Mutating a minibinder against a YbjN domain-containing protein

The target was a YbjN domain-containing protein from Cyanobacteriota.

Target sequence: MSPLNIGTGGETISAGTETFEASHVDVIETVIASLDQGGNAMVSRDADGYLWKFTYGSVTVYVQLTGIGNEDTLTVWSPLLKLPVANQTALMQELLAMNCGETFEACYGISNQEVLVLASRILADINPGEISRLMTIVATIADEMDDVLQEKYPAS

Starting binder sequence: EEEEEEEELFEFKNKKDVNEAFRKLTKLFLKEWRKVPPNDIEARQAIIRKFDAAFMLLFELLLAISGGSSGEGVEEIARALRRVLFDD

The two are predicted to dock like this:
């Protein structure tokens, strides 16, 4: 995984201070290089920050960083199945129950007619271990549960 | 049999071991987290402290191995990780 936007995005490198800390971008890309099983990780940058995409087991994982300031956010998510499915009431009850204690900082949710697992954090005081955990929790839950939920709740 | 698997899980003979360790660490964390009821604050805090340390050490190990570092420095981090996870 080569860094994609060191020279893109129109921003100059910070001047006047030699702070040699791993940036959040560097941490995220290091973790993606470890987790990406497909060898096809991708990143894009636009006005809304960075968006990474990689393959982990049977799922695709997305990582969004809105910027590098303390009030910016890191969001990680992975789609699990598309709606509608058979027995959606039971699915929703199961997802809500799992959110109550089985996912730590992640949760199941619905967006654009897809069930996904996601986690989001503000950047203030986040450290590399927490970034690694947040990304790996979402990836691990998604990979474990995509087949389980798809088999239990087939498309209708 | 679980004890033997725990020791093997966090031995770092090559880069592939590190790549798999994030997955295994996360599974161990979630397993421990799921056992503790939400109102047992002290047990939850202890799990958080243990695994915050473990994830930070694993990231440092990943950096060291990915950057080509080797030798006693890498093994020192690995020993610290195993102590955090498996020493009582």
């Amino acid at each position: 995984m080569s860094p994609l936007n060191i020279g893109t995005g129109g921003e100059t490198i910070s001047a006047g201070t030699e702070t040699f800390e791993a940036s959040h971008v560097d941490v995220i890309e290091t973790v993606i290089a470890s987790l990406d099983q497909g060898g096809n990780a991708m990143v894009s940058r636009d006005a809304d920050g960075y968006l990474w995409k990689f393959t982990y087991g049977s799922v695709t994982v997305y990582v969004q960083l809105t910027g590098i300031g303390n009030e910016d956010t890191l969001t990680v998510w992975s789609p699990l199945l598309k709606l509608p499915v058979a027995n959606q009431t039971a699915l929703m009850q199961e997802l809500l129950a799992m959110n109550c204690g089985e996912t730590f900082e992640a949760c199941y949710g619905i967006s654009n007619q897809e069930v996904l697992v996601l986690a989001s954090r503000i950047l203030a005081d986040i450290n590399p271990g927490e970034i690694s955990r947040l990304m790996t929790i979402v990836a691990t839950i998604a990979d474990e549960m995509d087949d389980v939920l798809q088999e239990k709740y087939p498309a209708s | 049999e679980e004890e033997e698997e725990e020791e093997e899980l966090f031995e770092f003979k090559n880069k592939k071991d590190v790549n798999e360790a994030f997955r295994k660490l996360t599974k161990l964390f979630l397993k421990e987290w799921r056992k503790v009821p939400p109102n047992d604050i002290e047990a939850r805090q202890a799990i958080i402290r243990k695994f915050d340390a473990a994830f930070m050490l694993l990231f440092e190990l990943l950096l060291a191995i990915s950057g080509g570092s080797s030798g006693e420095g890498v093994e020192e981090i690995a020993r610290a990780l195993r102590r955090v996870l498996f020493d009582d």

Every structure and outcome here reflects a computed view of the interface, and none was measured in a laboratory.

The first candidate was F55H, in the binder's third helix, where the phenylalanine lay against the target's G129 and R133. The mutation was predicted to reduce binding. Histidine kept those neighbours and added target S132, although binder F22 lost touch with that serine. A smaller, more polar ring may have covered this surface less well.

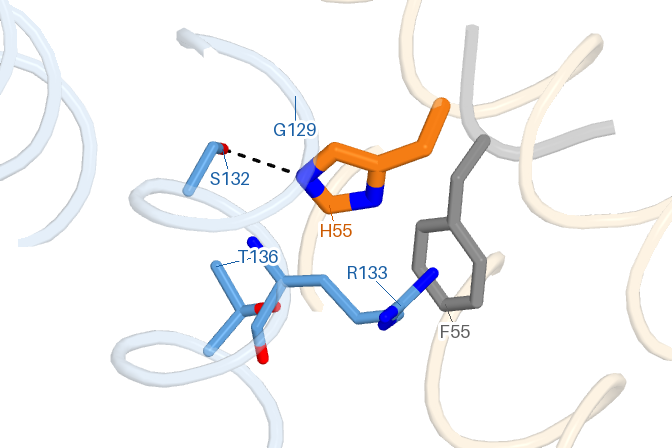
F55H beside target G129, S132, R133 and T136, with the old side chain in gray, the new one in orange and target residues in blue. Throughout, dashed lines are the polar contacts of just the one model drawn; the text follows the consensus of the predictions, so the two can differ.

Next came T26W+F55E. T26, in the binder's second helix, rested on target T136, I137 and T140, and F55 on G129 and R133. This was probably a far worse binder, and it could not be placed reliably on the target. Tryptophan may have been too bulky for the threonine's space, or glutamate a poor substitute for the ring.

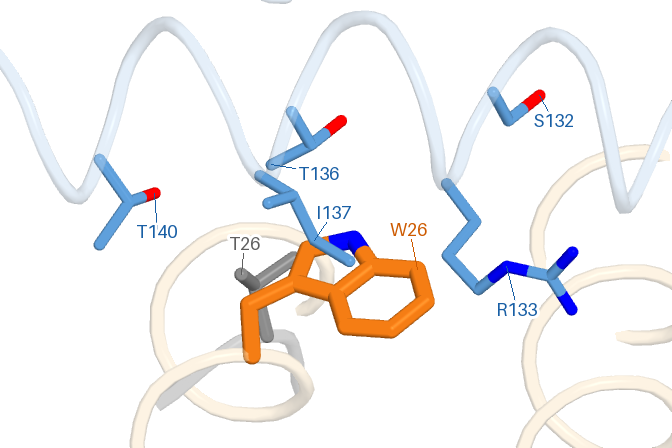
T26W near target T136, I137 and T140, with the variant superimposed on the earlier pose.

F55D put a short acid in place of the same ring over target G129 and R133. It weakened predicted binding. The aspartate formed a salt bridge with R133, but binder L30, F59 and L62 lost contact with target I141, V31 and S34, respectively. The charge pair apparently did not repay the lost packing.

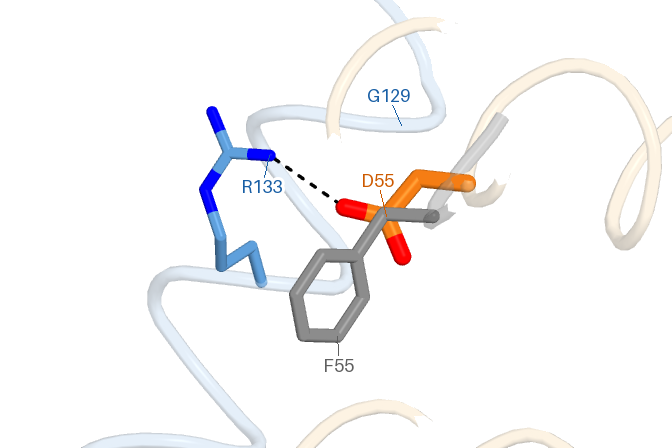
F55D with target G129 and R133.

R23K+T26G changed two residues in the second helix, the arginine lying against target Y56 and the threonine against T136, I137 and T140. The computed outcome, relative to the starting design, was a gain, and this became the best design so far. Lysine stayed on Y56, while glycine only grazed the threonine's partners. Binder L30 now reached target I137 and T140, and binder F22 reached L35, though binder K27 left T140. Removing the side chain at 26 may have let the helix settle closer, but neither mutation was tested alone.

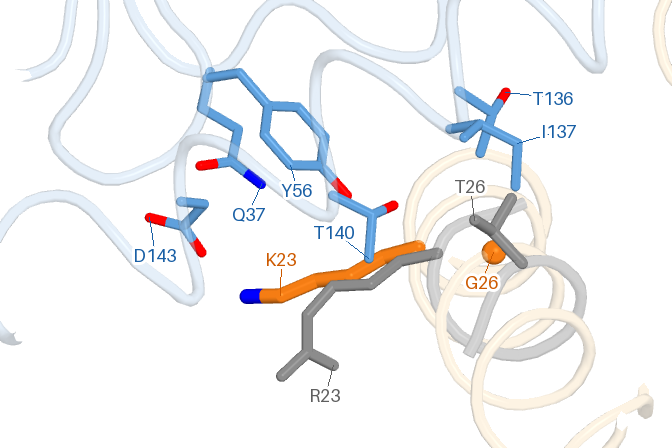
R23K+T26G with target residues including Y56, T136, I137 and T140.

V18N+K23V+F55Q+L62Q spanned both helices. V18 had brushed target S34, K23 had rested on Y56, F55 had covered G129, S132, R133 and T136, and L62 had met T30 and S34. In this binder, the combination sharply reduced predicted binding. The pose moved, V23 turned to target S34 and L35, N18 had no lasting contact, and both glutamines only skimmed the surface. Making hydrophobic positions polar plausibly loosened the fit, with no single mutation clearly responsible.

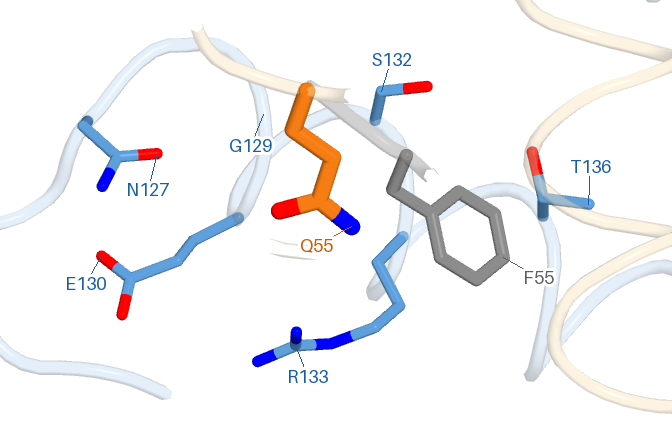
F55Q among target N127, G129, E130, S132, R133 and T136.

W33K+R34N altered the part of the second helix facing a target loop. W33 leaned on F104 there, while R34 hydrogen-bonded to the backbone of E102 and formed a salt bridge with E144 in a nearby target helix. The candidate was probably a much poorer binder, with no dependable pose. Lysine lacks the indole's flat face and asparagine lacks arginine's reach and charge, so either could have released the loop.

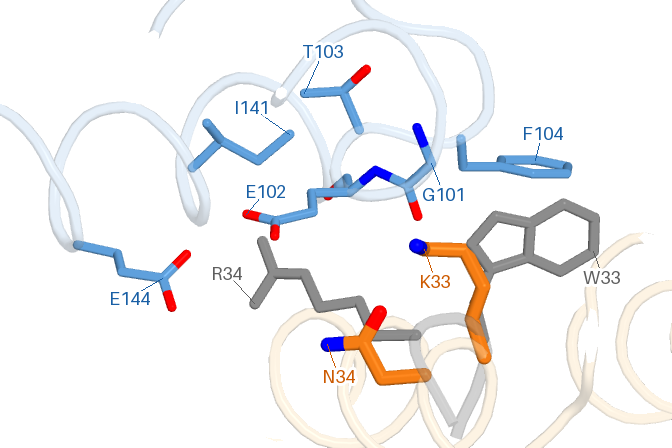
W33K+R34N near target E102, F104 and E144, with the variant superimposed on the earlier pose.

The next candidate was N19S+K23R+M56G+F59Y. N19 hydrogen-bonded to target S34, and K23 lay on Y56. In the third helix, M56 touched target P128 and G129, and F59 sat among V27, T30, V31 and P128. The set strengthened predicted binding and was carried forward. Serine bonded to both the side chain and backbone of S34, the restored arginine stayed on Y56, tyrosine kept the phenylalanine's partners, and glycine only grazed G129. Better hydrogen bonding or less crowding could explain the gain, but the mutations' shares could not be separated.

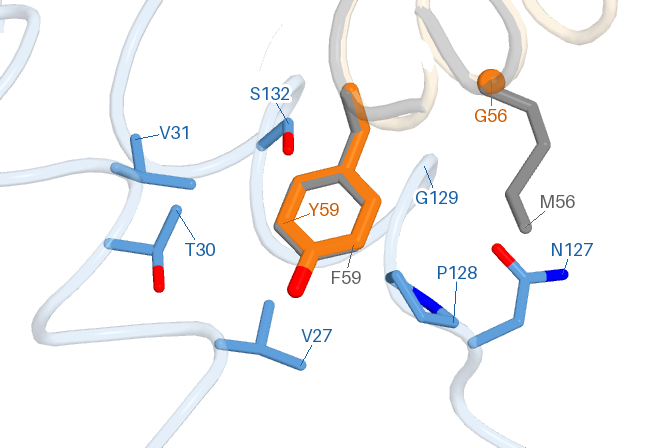
F59Y and M56G with target residues including V27, T30, V31, P128 and G129.

F29M+D52V replaced a second-helix ring that touched target F104 and I137 and a third-helix acid paired with target R133. Against the best design so far, the predicted result was a large loss, and no trustworthy pose emerged. Valine cannot form the salt bridge and methionine is more flexible than phenylalanine, and either could have mattered.

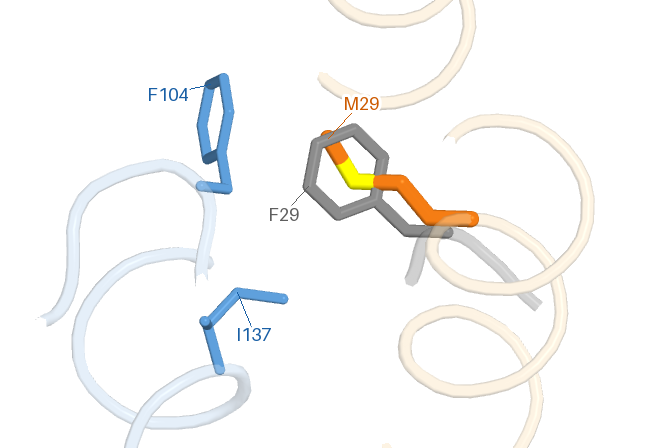
F29M near target F104 and I137, with the variant superimposed on the earlier pose.

In F22N+G26E+W33I+F55T, the original F22 lay on target S34, L35 and S132, and G26 sat just off T136, I137 and T140. W33 met target F104, and F55 covered the stretch from G129 to T136. These mutations cut predicted binding heavily and left the binder's placement uncertain. Stripping away aromatic rings while putting a charged side chain at a close approach offered several plausible causes.

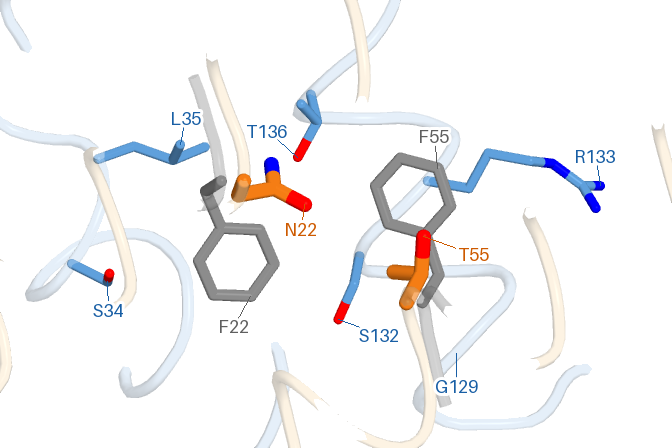
F55T and F22N near target S34, L35, G129, S132, R133 and T136, with the variant superimposed on the earlier pose.

S19A+R34F changed the serine that hydrogen-bonded to target S34 and the arginine that held target E102 and E144. This was probably a far worse binder. Alanine only brushed S34, and phenylalanine lay along target G101, E102 and T103 without the backbone hydrogen bond or salt bridge. Nonpolar contact seemed a poor replacement for polar anchoring, at one site or both.

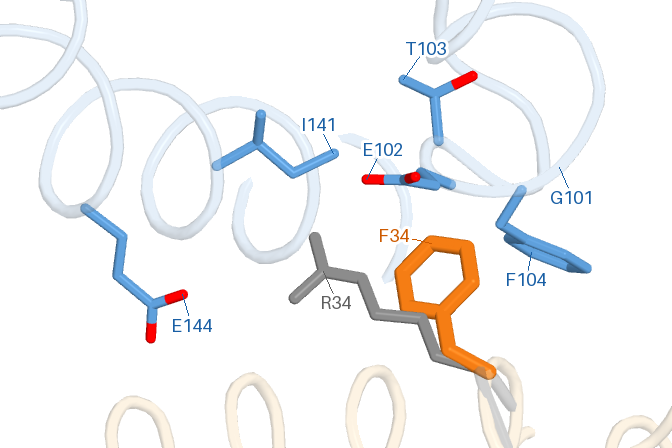
R34F with target residues including G101, E102, T103 and E144.

R23K+R34H exchanged the arginine on target Y56 and the arginine spanning target E102 and E144. The pair greatly weakened predicted binding. Lysine remained on Y56, histidine kept the bond to the E102 backbone, and binder W33 gained one to the G101 backbone, but the salt bridge with E144 disappeared. Since K23 had been tolerated earlier, suspicion fell on the shorter, mostly uncharged histidine, although this was not isolated.

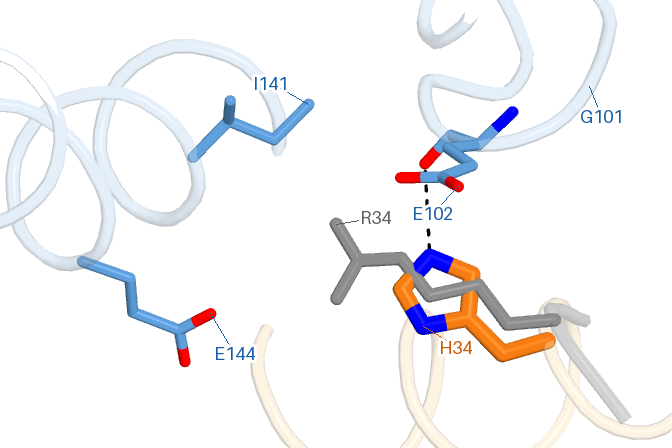
R34H with target G101, E102, I141 and E144.

L30K+I48H replaced the second-helix leucine lying on target I137, T140 and I141 and a third-helix isoleucine touching target F104. Compared with the best design so far, the modelled outcome was a large loss. The binder shifted, lysine left the leucine's patch for target F104 and a salt bridge with E144, and histidine only skimmed E105 and R133. Binder R34 also let go of E102. Once again, a new charge pair apparently could not make up for hydrophobic packing.

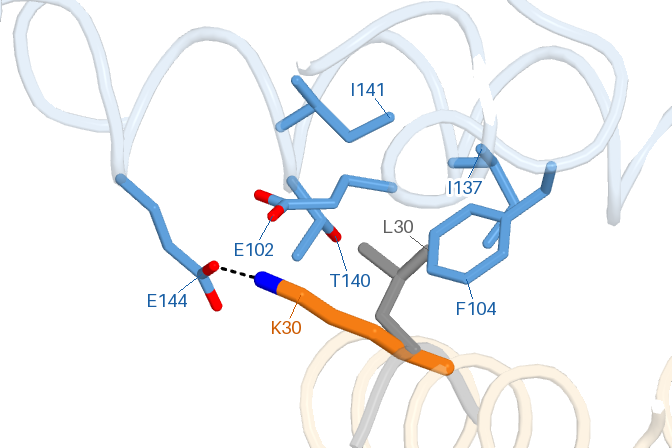
L30K with target residues including F104, I137, T140, I141 and E144.

G67R changed a third-helix glycine that had no persistent contact with the target. It did not appreciably alter predicted binding and was not kept. The arginine found no steady partner either, consistent with a position outside the interface.

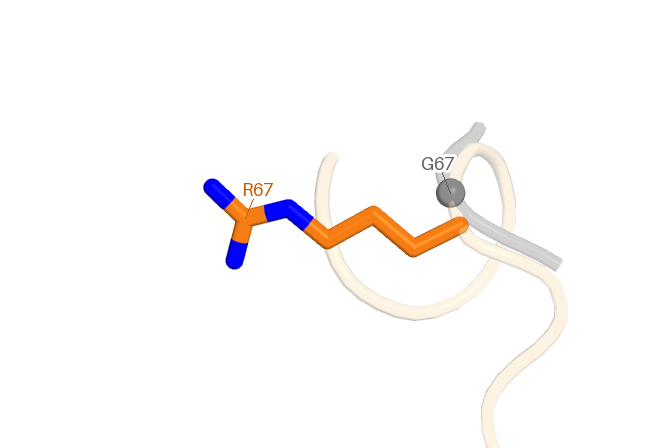
G67R, with no target residue near enough to be drawn.

F51A shortened another third-helix residue without a steady target contact. This was probably a better binder, and it became the best design so far. Alanine lightly touched target F104 and R133, and binder I47 came onto F104, while binder F29 largely withdrew from F104 and I137. Removing the ring may have let its neighbours rearrange around F104, though the contacts alone did not explain why that trade helped.

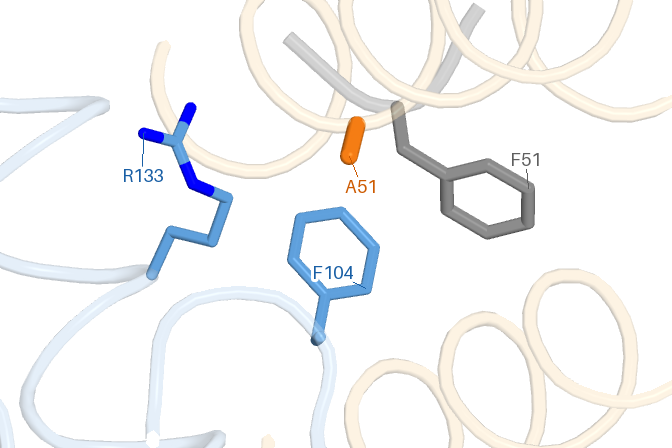
F51A with target F104 and R133.

L62Y enlarged the third-helix leucine resting on target T30 and S34. It left predicted binding about the same, and leucine was retained. Tyrosine additionally reached target A33, and binder A51 settled against R133, but binder S19 lost a hydrogen bond to S34 and binder Y59 left V31. The gains and losses may have cancelled.

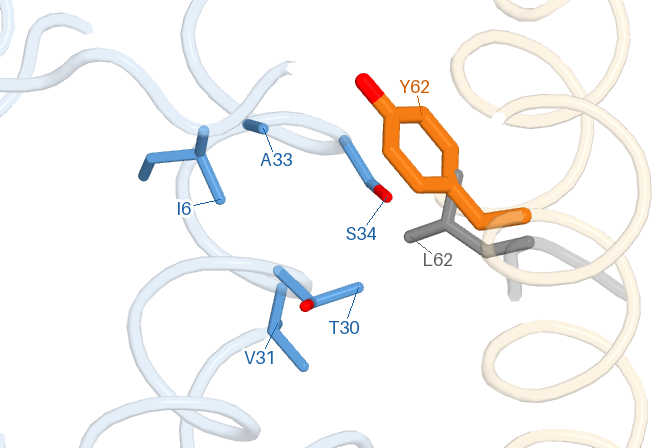
L62Y with target I6, T30, V31, A33 and S34.

V18A+F29L+F55L+Y59W combined two lightly engaged positions with two well-packed ones. V18 grazed target S34 and F29 grazed F104, whereas F55 covered G129, S132, R133 and T136, and Y59 sat among V27, T30, V31 and P128. Measured against the best design so far, the prediction was a large loss. A18 had no steady contact and L29 stayed marginal. L55 gave up target G129 and T136, and W59 traded V31 for A22. All the replacements were hydrophobic, which suggested that shape mattered too, without identifying a culprit.

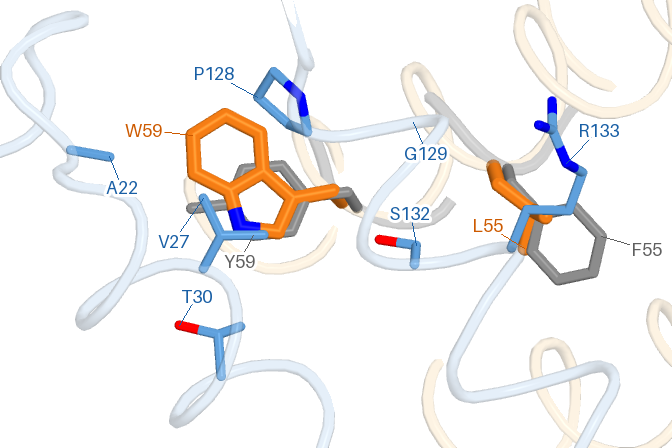
Y59W and F55L with target A22, V27, T30, P128, G129, S132 and R133.

F55N put a small amide in place of the ring spanning target G129, S132, R133 and T136. In this binder, it reduced predicted binding. Asparagine hydrogen-bonded to S132 but did not reach T136, and binder Y59 lost target V31. As with histidine and aspartate, a polar group seemed unable to replace the broad nonpolar face.

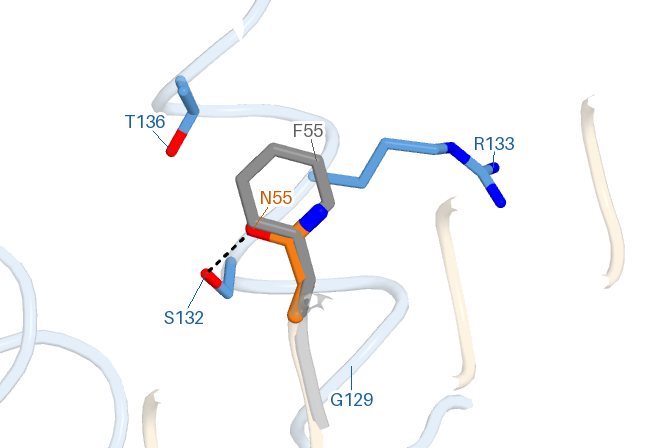
F55N with target G129, S132, R133 and T136.

L30E+R44L changed the leucine on target I137, T140 and I141 and a third-helix arginine that brushed target C100 and G101. The result was probably a far worse binder. Glutamate kept only I141 and sat near the like charge of target E144, L44 had no lasting contact, and binder R34 lost its bond to the E102 backbone. Lost packing and repulsion at position 30 were plausible causes, though R44L may have contributed.

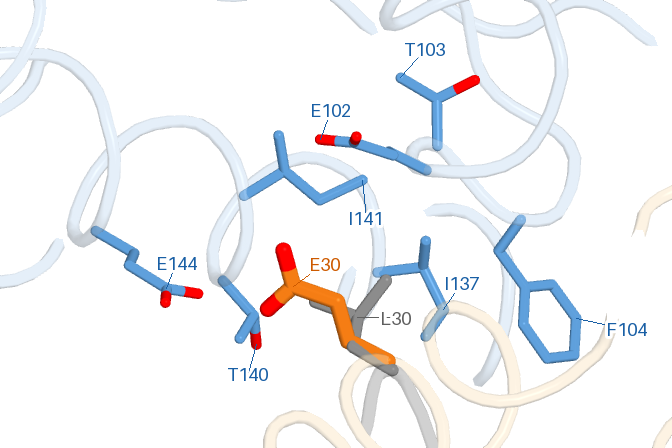
L30E with target residues including I137, T140, I141 and E144.

The best design overall was the F51A candidate, which carried N19S+T26G+F51A+M56G+F59Y relative to the start. It was predicted to bind far better than the starting design, with a confidently modelled interface.

Final binder sequence: EEEEEEEELFEFKNKKDVSEAFRKLGKLFLKEWRKVPPNDIEARQAIIRKADAAFGLLYELLLAISGGSSGEGVEEIARALRRVLFDD

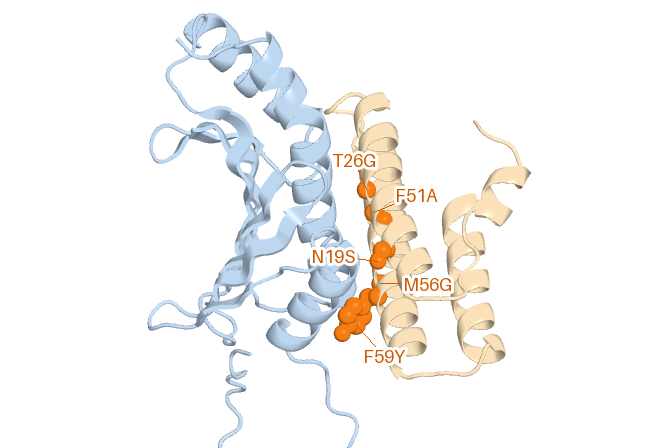
The final complex, with the target in pale blue, the binder in pale orange and side chains that differ from the start as orange spheres.

For this target, the predictions favor well-fitted hydrophobic side chains on the binder's second and third helices. The clearest case was phenylalanine at 55, over target G129, S132, R133 and T136, where every single substitution lost ground. Less directly, they favor leucine at 30 on target I137, T140 and I141, phenylalanine at 22 on S34 and L35, and tyrosine or phenylalanine at 59 among V27, T30, V31 and P128. Binder W33, I47 and I48 gathered around target F104, and position 62 accepted leucine or tyrosine against T30 and S34.

The favored polar anchors were serine at 19 for target S34, arginine at 34 for the E102 backbone and E144, and aspartate at 52 for R133, with arginine at 23 resting on Y56. Small residues suited 51 and appeared helpful at 26 and 56, although the evidence for those two, as for the anchors, came only from combined mutations. The predictions argue against bulk at 26, either charge at 30, removing the arginine at 34, and giving up good packing for a new salt bridge or hydrogen bond.